The target is an HPt domain-containing protein from Arthrobacter.

Target sequence: MPIHPTPPPPGQHQAGAPPQGDAVRVPDAPGKAAPLLDLDVLRDMERDFPDTFVVERFARDFSETLEGKIDRLETWLQDGDPIAAQDAVLSVTTSAAMVGAMRLKHAALATQRFLAAGDLGAARRSVALLRGCATDTVRELLETYLGRH

Starting binder: MSVLAIILAYVKKVRKEMKKKRKNGGDDDDSREGDREFIEAVKEGIDKAYNEAKDPEVKSLLKELKRFLLRNSFFAEFFFAVLEKVLIRFLRR

Computed backbone of the complex, before any changes:
Amino acid sequence: MPIHPTPPPPGQHQAGAPPQGDAVRVPDAPGKAAPLLDLDVLRDMERDFPDTFVVERFARDFSETLEGKIDRLETWLQDGDPIAAQDAVLSVTTSAAMVGAMRLKHAALATQRFLAAGDLGAARRSVALLRGCATDTVRELLETYLGRH
Amino acid sequence: MSVLAIILAYVKKVRKEMKKKRKNGGDDDDSREGDREFIEAVKEGIDKAYNEAKDPEVKSLLKELKRFLLRNSFFAEFFFAVLEKVLIRFLRR
């Protein structure tokens, strides 16, 4: 069975007068002070299991699926569906917390706050920050936790 | 009864049933069928907990755990260990 990428919904239209005439600077995220990865999260998980392979699998699954989570968030932001976007960014926040990706967690929380305030423009602009942080987080995970096990 | 308790009860019940089938003369075909039954029971328990949960963060956690378990269903015994430990950690604080 062939798998098709889901095309963007055909309802994507921003009428030509968005209220974004002003330059809006994305505030510095508090996540810049947080580490990319808090290894104690995964290490504490290892103490609860007799075989570290389970925790390594959990971390590897996160690294393999994170880009897709951000892609879905971006799609819903482009579609202008704040409810679906909120669900998608909560998935990023939850997944990051589960592996100790603290910088990504805080960046995703900032996007959640933009969505809760109804600021879809700021939420859309925050996706670039999320992708950069996600790339750095996956690299850190592969070079530290997964590289040593 | 909390969401965690519902999921743990379902998973423990199915784990006992899988142990009975293995002791009573399971072979490779029976083992694969038992693994499918286990995964369906875990999915059902998570879905039930998801429908009962009101906190969006709990719902998101349940969705992420379900997706992880389904992608990694090949390790049925490790599903129980991951589910129990991760849920306790995140739901306790």

All structures and binding outcomes described here are computed, not measured.

## Variant 1: positions 72 and 82

Changing binder Asn72 to Tyr and Val82 to Trp is predicted to diminish binding sharply. In the starting design, Asn72 on helix 3 hydrogen-bonds to target Arg57, and Val82 on helix 4 rests against target Phe49 and Val54. The variant cannot be placed reliably on the target. Large rings may crowd these sites, though neither edit is tested alone. The starting binder remains the working design.

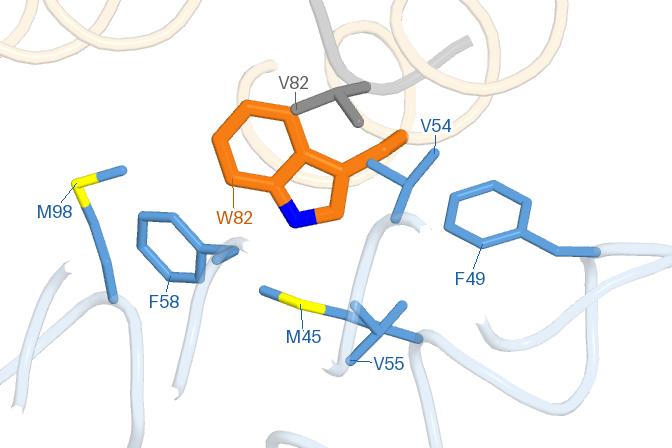
Val82 to Trp near target Phe49, Val54 and Phe58, with the old side chain gray, the new one orange and target residues blue. Each close-up shows one of several predicted models, with close polar atoms joined by dashes; the text counts only contacts that most of the models share.

## Variant 2: positions 56, 64, 68 and 78

With Pro56 to Leu, Glu64 to Thr, Phe68 to Leu and Phe78 to Trp, the binder ranks far lower, and the edits are dropped. Binder Glu64 forms a salt bridge with target Lys69 and hydrogen bonds with Ser91 and Ser95, while binder Phe68 lies against target Arg57, Phe58 and Asp61. The variant's placement is uncertain, but a short, neutral Thr cannot supply that salt bridge, and Leu offers less surface than Phe.

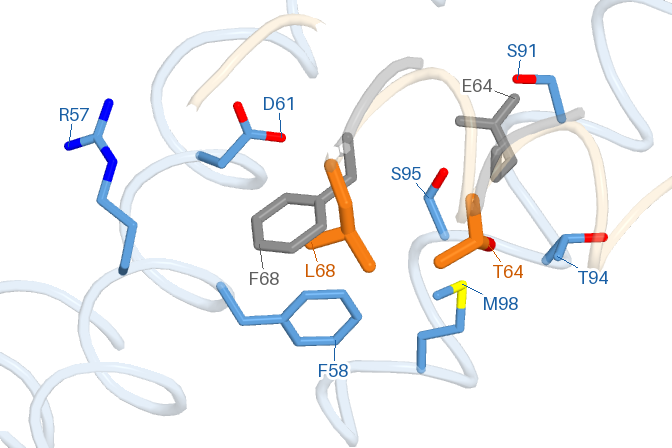
Glu64 to Thr and Phe68 to Leu, overlaid on the earlier pose near target Arg57, Phe58, Asp61, Ser91 and Ser95.

## Variant 3: position 72

Asn72 to Ile is expected to reduce affinity and is not kept. Ile only grazes target Arg57 and has no polar group to preserve the hydrogen bond, which probably explains the decline. Packing also shifts elsewhere: binder Leu65 leaves target Met98, while binder Val82 reaches target Phe58.

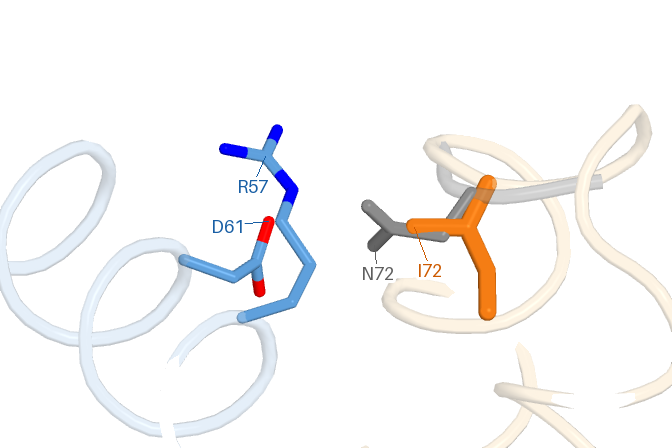
Asn72 to Ile beside target Arg57 and Asp61.

## Variant 4: positions 61 and 64

The variant carrying Leu61 to Ala and Glu64 to His is predicted to bind far more weakly and is set aside. Binder Leu61, on helix 3, covers target Thr94 and Met98. No dependable complex emerges, but Ala would leave much of that patch uncovered, and His lacks the negative charge that pairs binder Glu64 with target Lys69. Either change could be responsible.

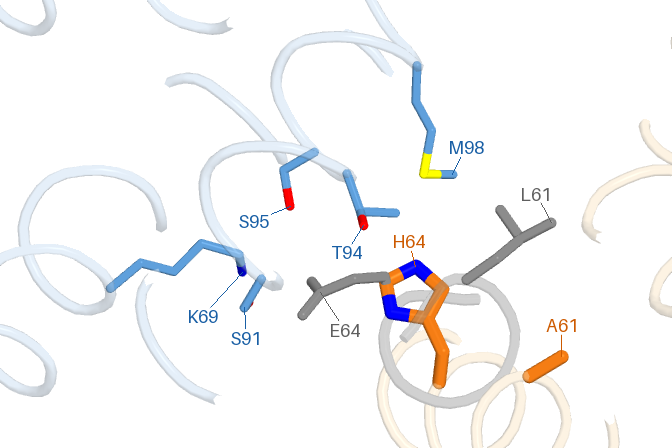
Leu61 to Ala and Glu64 to His, overlaid on the earlier pose near target Lys69, Ser91, Thr94 and Met98.

## Variant 5: position 78

Phe78 to Glu is expected to enhance affinity, and this variant becomes the working design. Both side chains lie against target Val54 from helix 4, so the contacts do not explain the gain. The site may be exposed enough to suit a residue whose carbon stem touches Val54 while its polar tip stays in water.

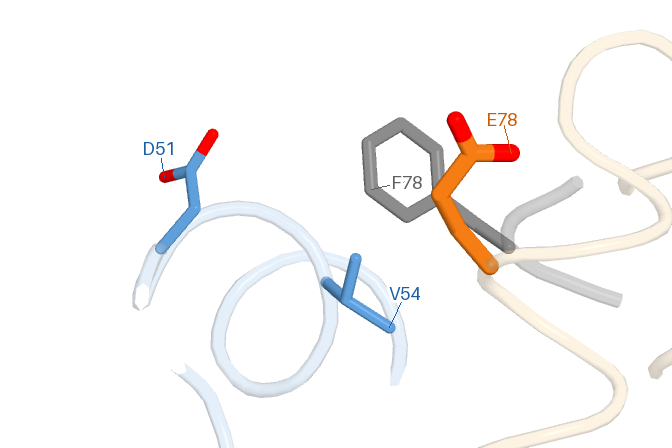
Phe78 to Glu beside target Asp51 and Val54.

## Variant 6: positions 56, 63, 71 and 81

Together, Pro56 to Ala, Lys63 to Pro, Arg71 to Tyr and Ala81 to Val rank far below the working design and are discarded. Binder Lys63 pairs with target Asp87, and binder Arg71 with target Asp61 and Glu64. The new side chains cannot form these salt bridges, and a proline within helix 3 may distort it. With the binding mode unresolved, the cause stays open.

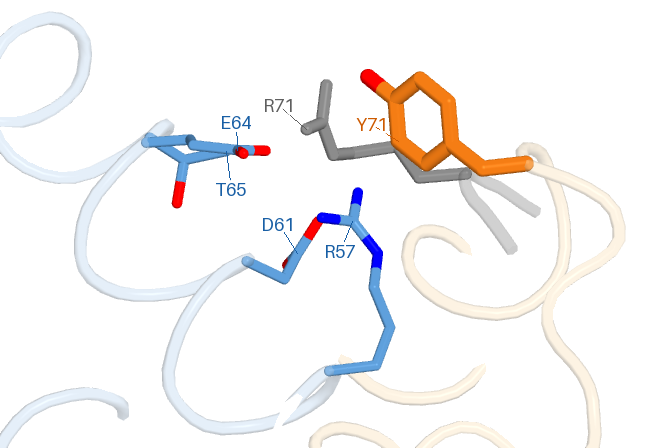
Arg71 to Tyr, overlaid on the earlier pose near target Arg57, Asp61, Glu64 and Thr65.

## Variant 7: position 61

Leu61 to Asp is predicted to diminish binding greatly, so Leu stays. The variant finds no reliable position on the target. The edit puts a short, charged side chain where Leu meets target Thr94 and Met98, and burying a carboxylate against mostly nonpolar surface is costly. This single edit suggests that the position needs hydrophobic bulk.

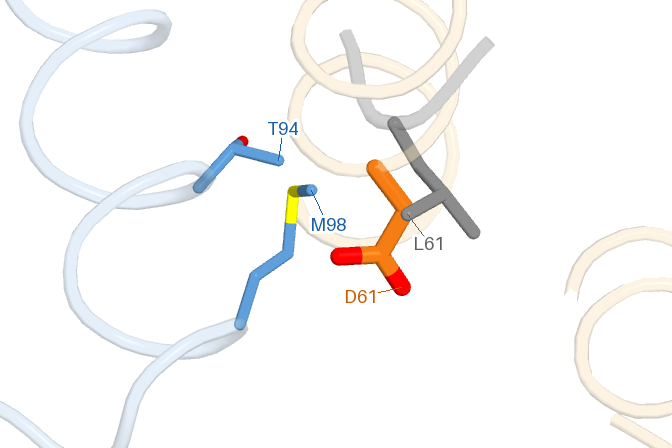
Leu61 to Asp, overlaid on the earlier pose beside target Thr94 and Met98.

## Variant 8: positions 7 and 58

With Ile7 to Leu and Val58 to Ala, the binder is predicted to bind much more tightly, and both edits enter the working design. Neither position, on helices 1 and 3 respectively, contacts the target consistently before or after. The interface even loses contacts, including a salt bridge from binder Arg89 to target Asp44, so it does not account for the result. A change in the binder's own helix packing is one possibility.

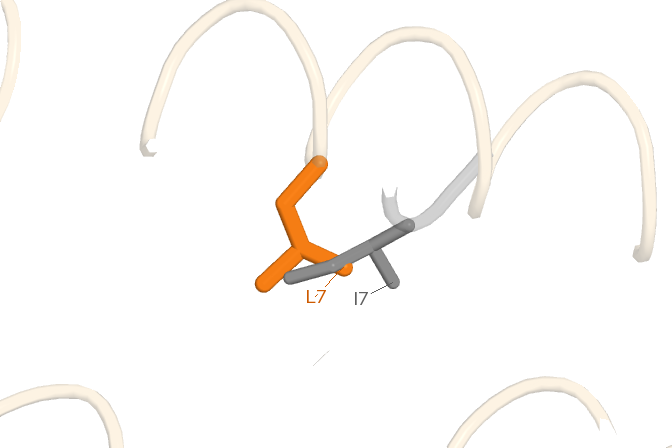
Ile7 to Leu, with no target residue close enough to be drawn.

## Variant 9: position 72

Asn72 to Lys is expected to reduce affinity severely and is rejected. The hydrogen bond to target Arg57 disappears, and Lys finds no lasting partner. Nearby, binder Arg71 loses target Thr65, and binder Phe75 loses target Phe53. Like Ile, Lys cannot accept a hydrogen bond from Arg57, and charge repulsion may explain why it costs more.

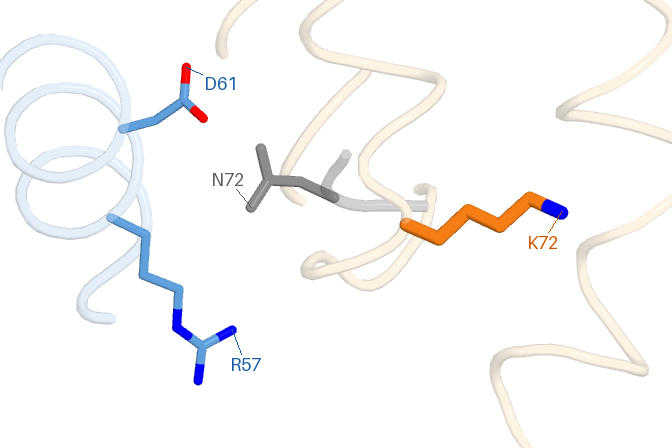
Asn72 to Lys beside target Arg57 and Asp61.

## Variant 10: positions 56, 85, 86 and 93

Combining Pro56 to Asp, Lys85 to Arg, Val86 to Ala and Arg93 to Gln gives a variant that ranks lower and is not adopted. Binder Arg85 keeps the salt bridge to target Asp48 but lacks the packing of Lys against Met45 and Phe49. Binder Ala86 no longer reaches target Phe58. These nonpolar losses on helix 4 plausibly outweigh any relief from removing binder Arg93's positive charge near target Lys105.

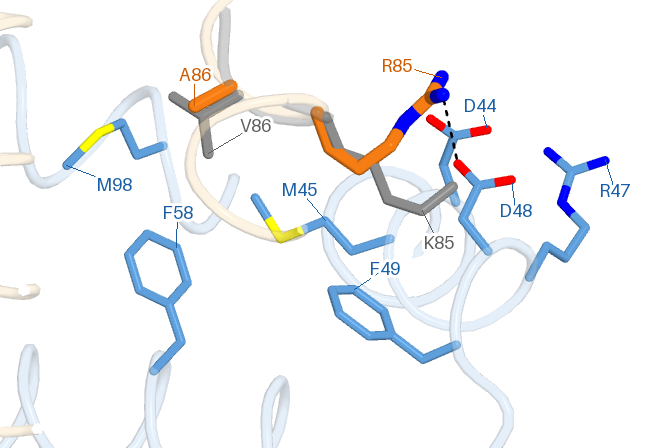
Lys85 to Arg and Val86 to Ala near target Met45, Asp48, Phe49 and Phe58.

## Variant 11: positions 85 and 89

Lys85 to Arg, now with Arg89 to Ser, is predicted to diminish binding substantially, leaving the working design unchanged. Binder Arg85 holds target Asp48 and Met45 but again misses Phe49. Binder Arg89 lies against target Val41 and hydrogen-bonds to the backbone of Ala97, and the much shorter Ser does neither. Lost reach at position 89 is a likely contributor, though it is not isolated.

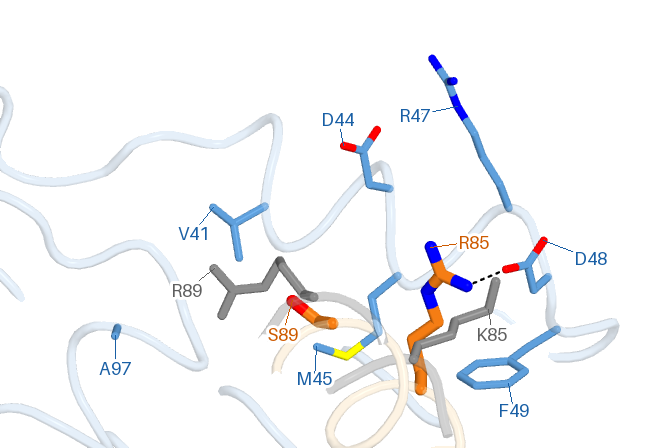
Lys85 to Arg and Arg89 to Ser near target Val41, Met45, Asp48, Phe49 and Ala97.

## Variant 12: positions 78 and 93

Glu78 to Arg with Arg93 to Val leaves predicted affinity about the same, and neither edit is retained. Binder Arg78 still touches target Val54 and adds a salt bridge to Asp51, while binder Val93 removes the like-charge pairing with target Lys105. These apparent improvements bring no net gain. Position 78 seems to accept a long polar side chain of either charge.

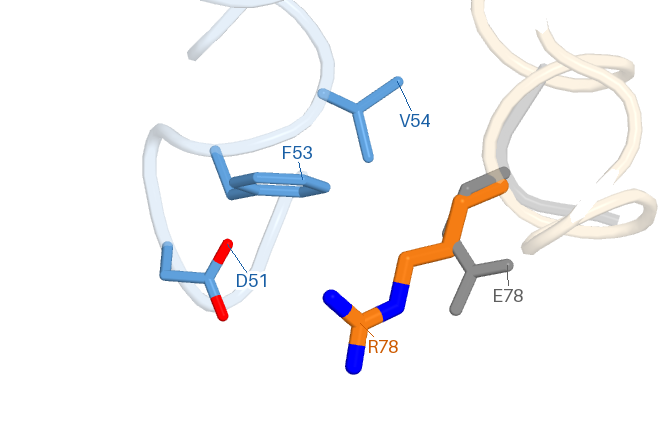
Glu78 to Arg near target Asp51, Phe53 and Val54.

## Variant 13: positions 42, 63, 67 and 81

The set Val42 to Ile, Lys63 to Asn, Arg67 to Gly and Ala81 to Gly is predicted to boost binding, and all four edits join the working design. Binder Gly67 removes a positive charge near target Arg72, which may help. However, binder Asn63 gives up the salt bridge to target Asp87, binder Gly81 only brushes target Phe49, and position 42 stays out of contact. No single edit can be credited, but the Asp87 bridge appears dispensable.

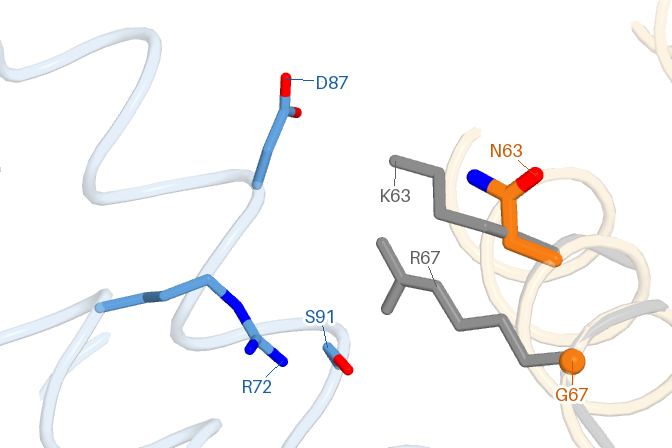
Arg67 to Gly and Lys63 to Asn near target Arg72, Asp87 and Ser91.

## Variant 14: positions 5 and 75

A binder with Ala5 to Glu and Phe75 to Leu ranks about level with the working design, which stays as it is. Position 5 makes no persistent target contact. In the binder's loop between helices 3 and 4, Leu75 meets target Phe53 as Phe does, suggesting that an aromatic ring is optional there.

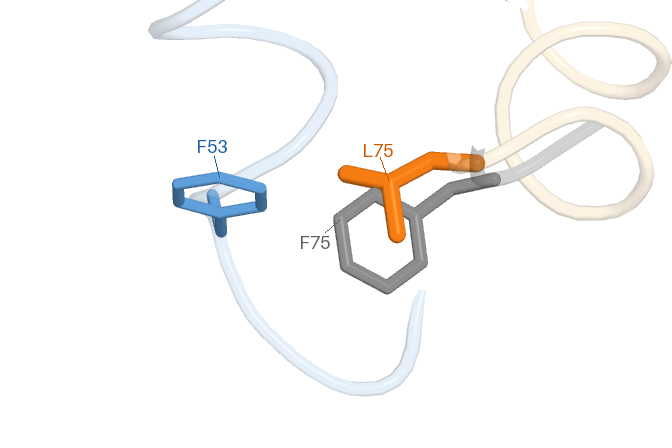
Phe75 to Leu beside target Phe53.

## Variant 15: positions 82 and 87

Val82 to Ile and Leu87 to Thr are together expected to reduce affinity sharply, so both are left out. Binder Val82 sits against target Val54 and Phe58, whereas binder Leu87 has no stable target contact. The variant cannot be positioned with confidence. Ile may overfill a snug site, or the polar Thr may weaken the binder's own packing.

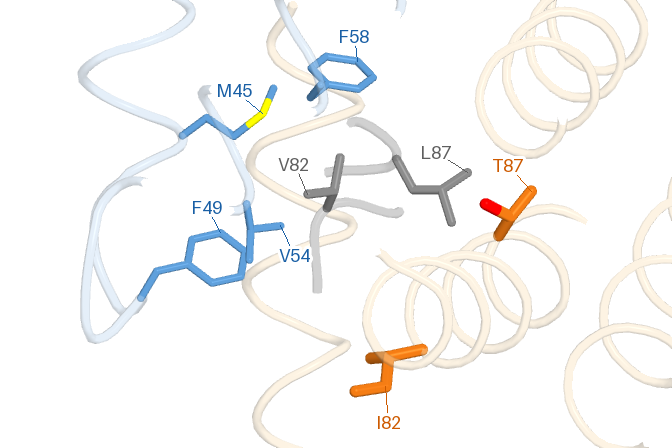
Val82 to Ile and Leu87 to Thr, overlaid on the earlier pose near target Phe49, Val54 and Phe58.

## Variant 16: positions 71, 72, 79 and 89

With Arg71 to Ala, Asn72 to Glu, Phe79 to Asp and Arg89 to Phe, the binder is predicted to bind far more weakly, and the edits are dropped. In the working design, binder Arg71 and Asn72 make polar contacts with target Asp61, binder Phe79 covers target Val54 and Arg57, and binder Arg89 reaches target Ala97. The variant's arrangement is uncertain. Placing new acids near Asp61 and Val54 while removing these contacts offers several possible causes.

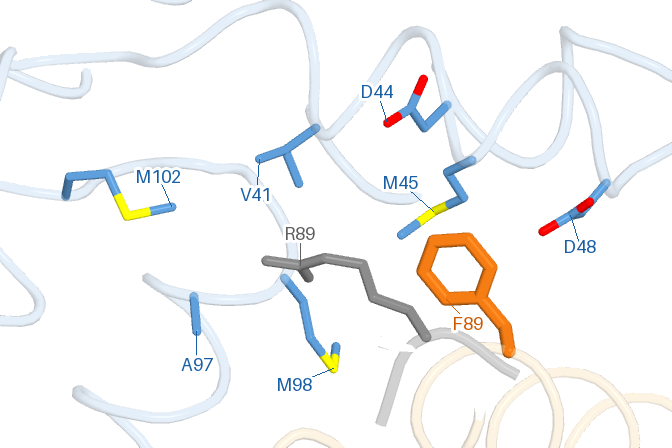
Arg89 to Phe near target Val41, Asp44, Ala97 and Met98.

## What the predictions favor

The best design is variant 13, which ranks far above the start and has a confidently predicted interface. It carries Ile7 to Leu, Val42 to Ile, Val58 to Ala, Lys63 to Asn, Arg67 to Gly, Phe78 to Glu and Ala81 to Gly.

Final binder: MSVLAILLAYVKKVRKEMKKKRKNGGDDDDSREGDREFIEAIKEGIDKAYNEAKDPEAKSLLNELKGFLLRNSFFAEEFFGVLEKVLIRFLRR

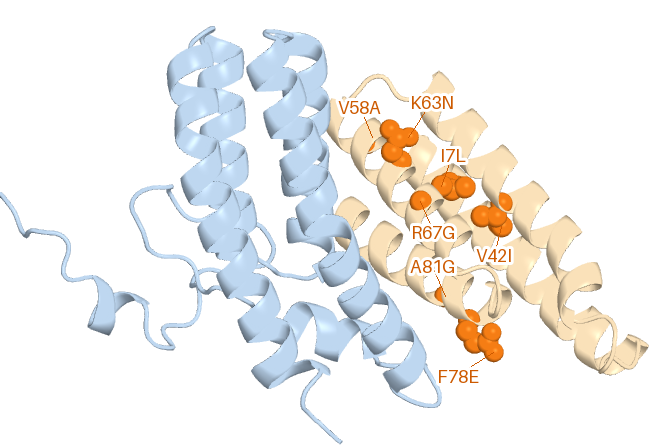
The final complex, with the target pale blue, the binder pale orange and side chains that differ from the start shown as orange spheres.

Binder helices 3 and 4 carry the interface. Single edits give the clearest guidance: the predictions favor hydrophobic Leu61 against target Thr94 and Met98, a small hydrogen-bonding Asn72 beside target Arg57 and Asp61, and Glu over Phe at position 78 next to target Val54.

Grouped edits and the modelled contacts support keeping binder Phe68, Phe79, Val82 and Val86 over the patch around target Val54 and Phe58. They also favor charged binder residues with enough reach: Glu64 for target Lys69, Arg71 for Asp61, Lys85 for Asp48 and its nonpolar neighbors, and Arg89 for the Ala97 backbone. Binder Ser60 and Phe90 also touch the target but are untested.

The predictions argue against an acid at binder position 61 and Ile or Lys at 72, and less firmly against enlarging 82 or shortening 64, 86 or 89. Positions 75 and 93 appear tolerant. An extra salt bridge need not improve predicted affinity, while conservative edits away from the interface, as at 7 and 58 together, can improve it greatly.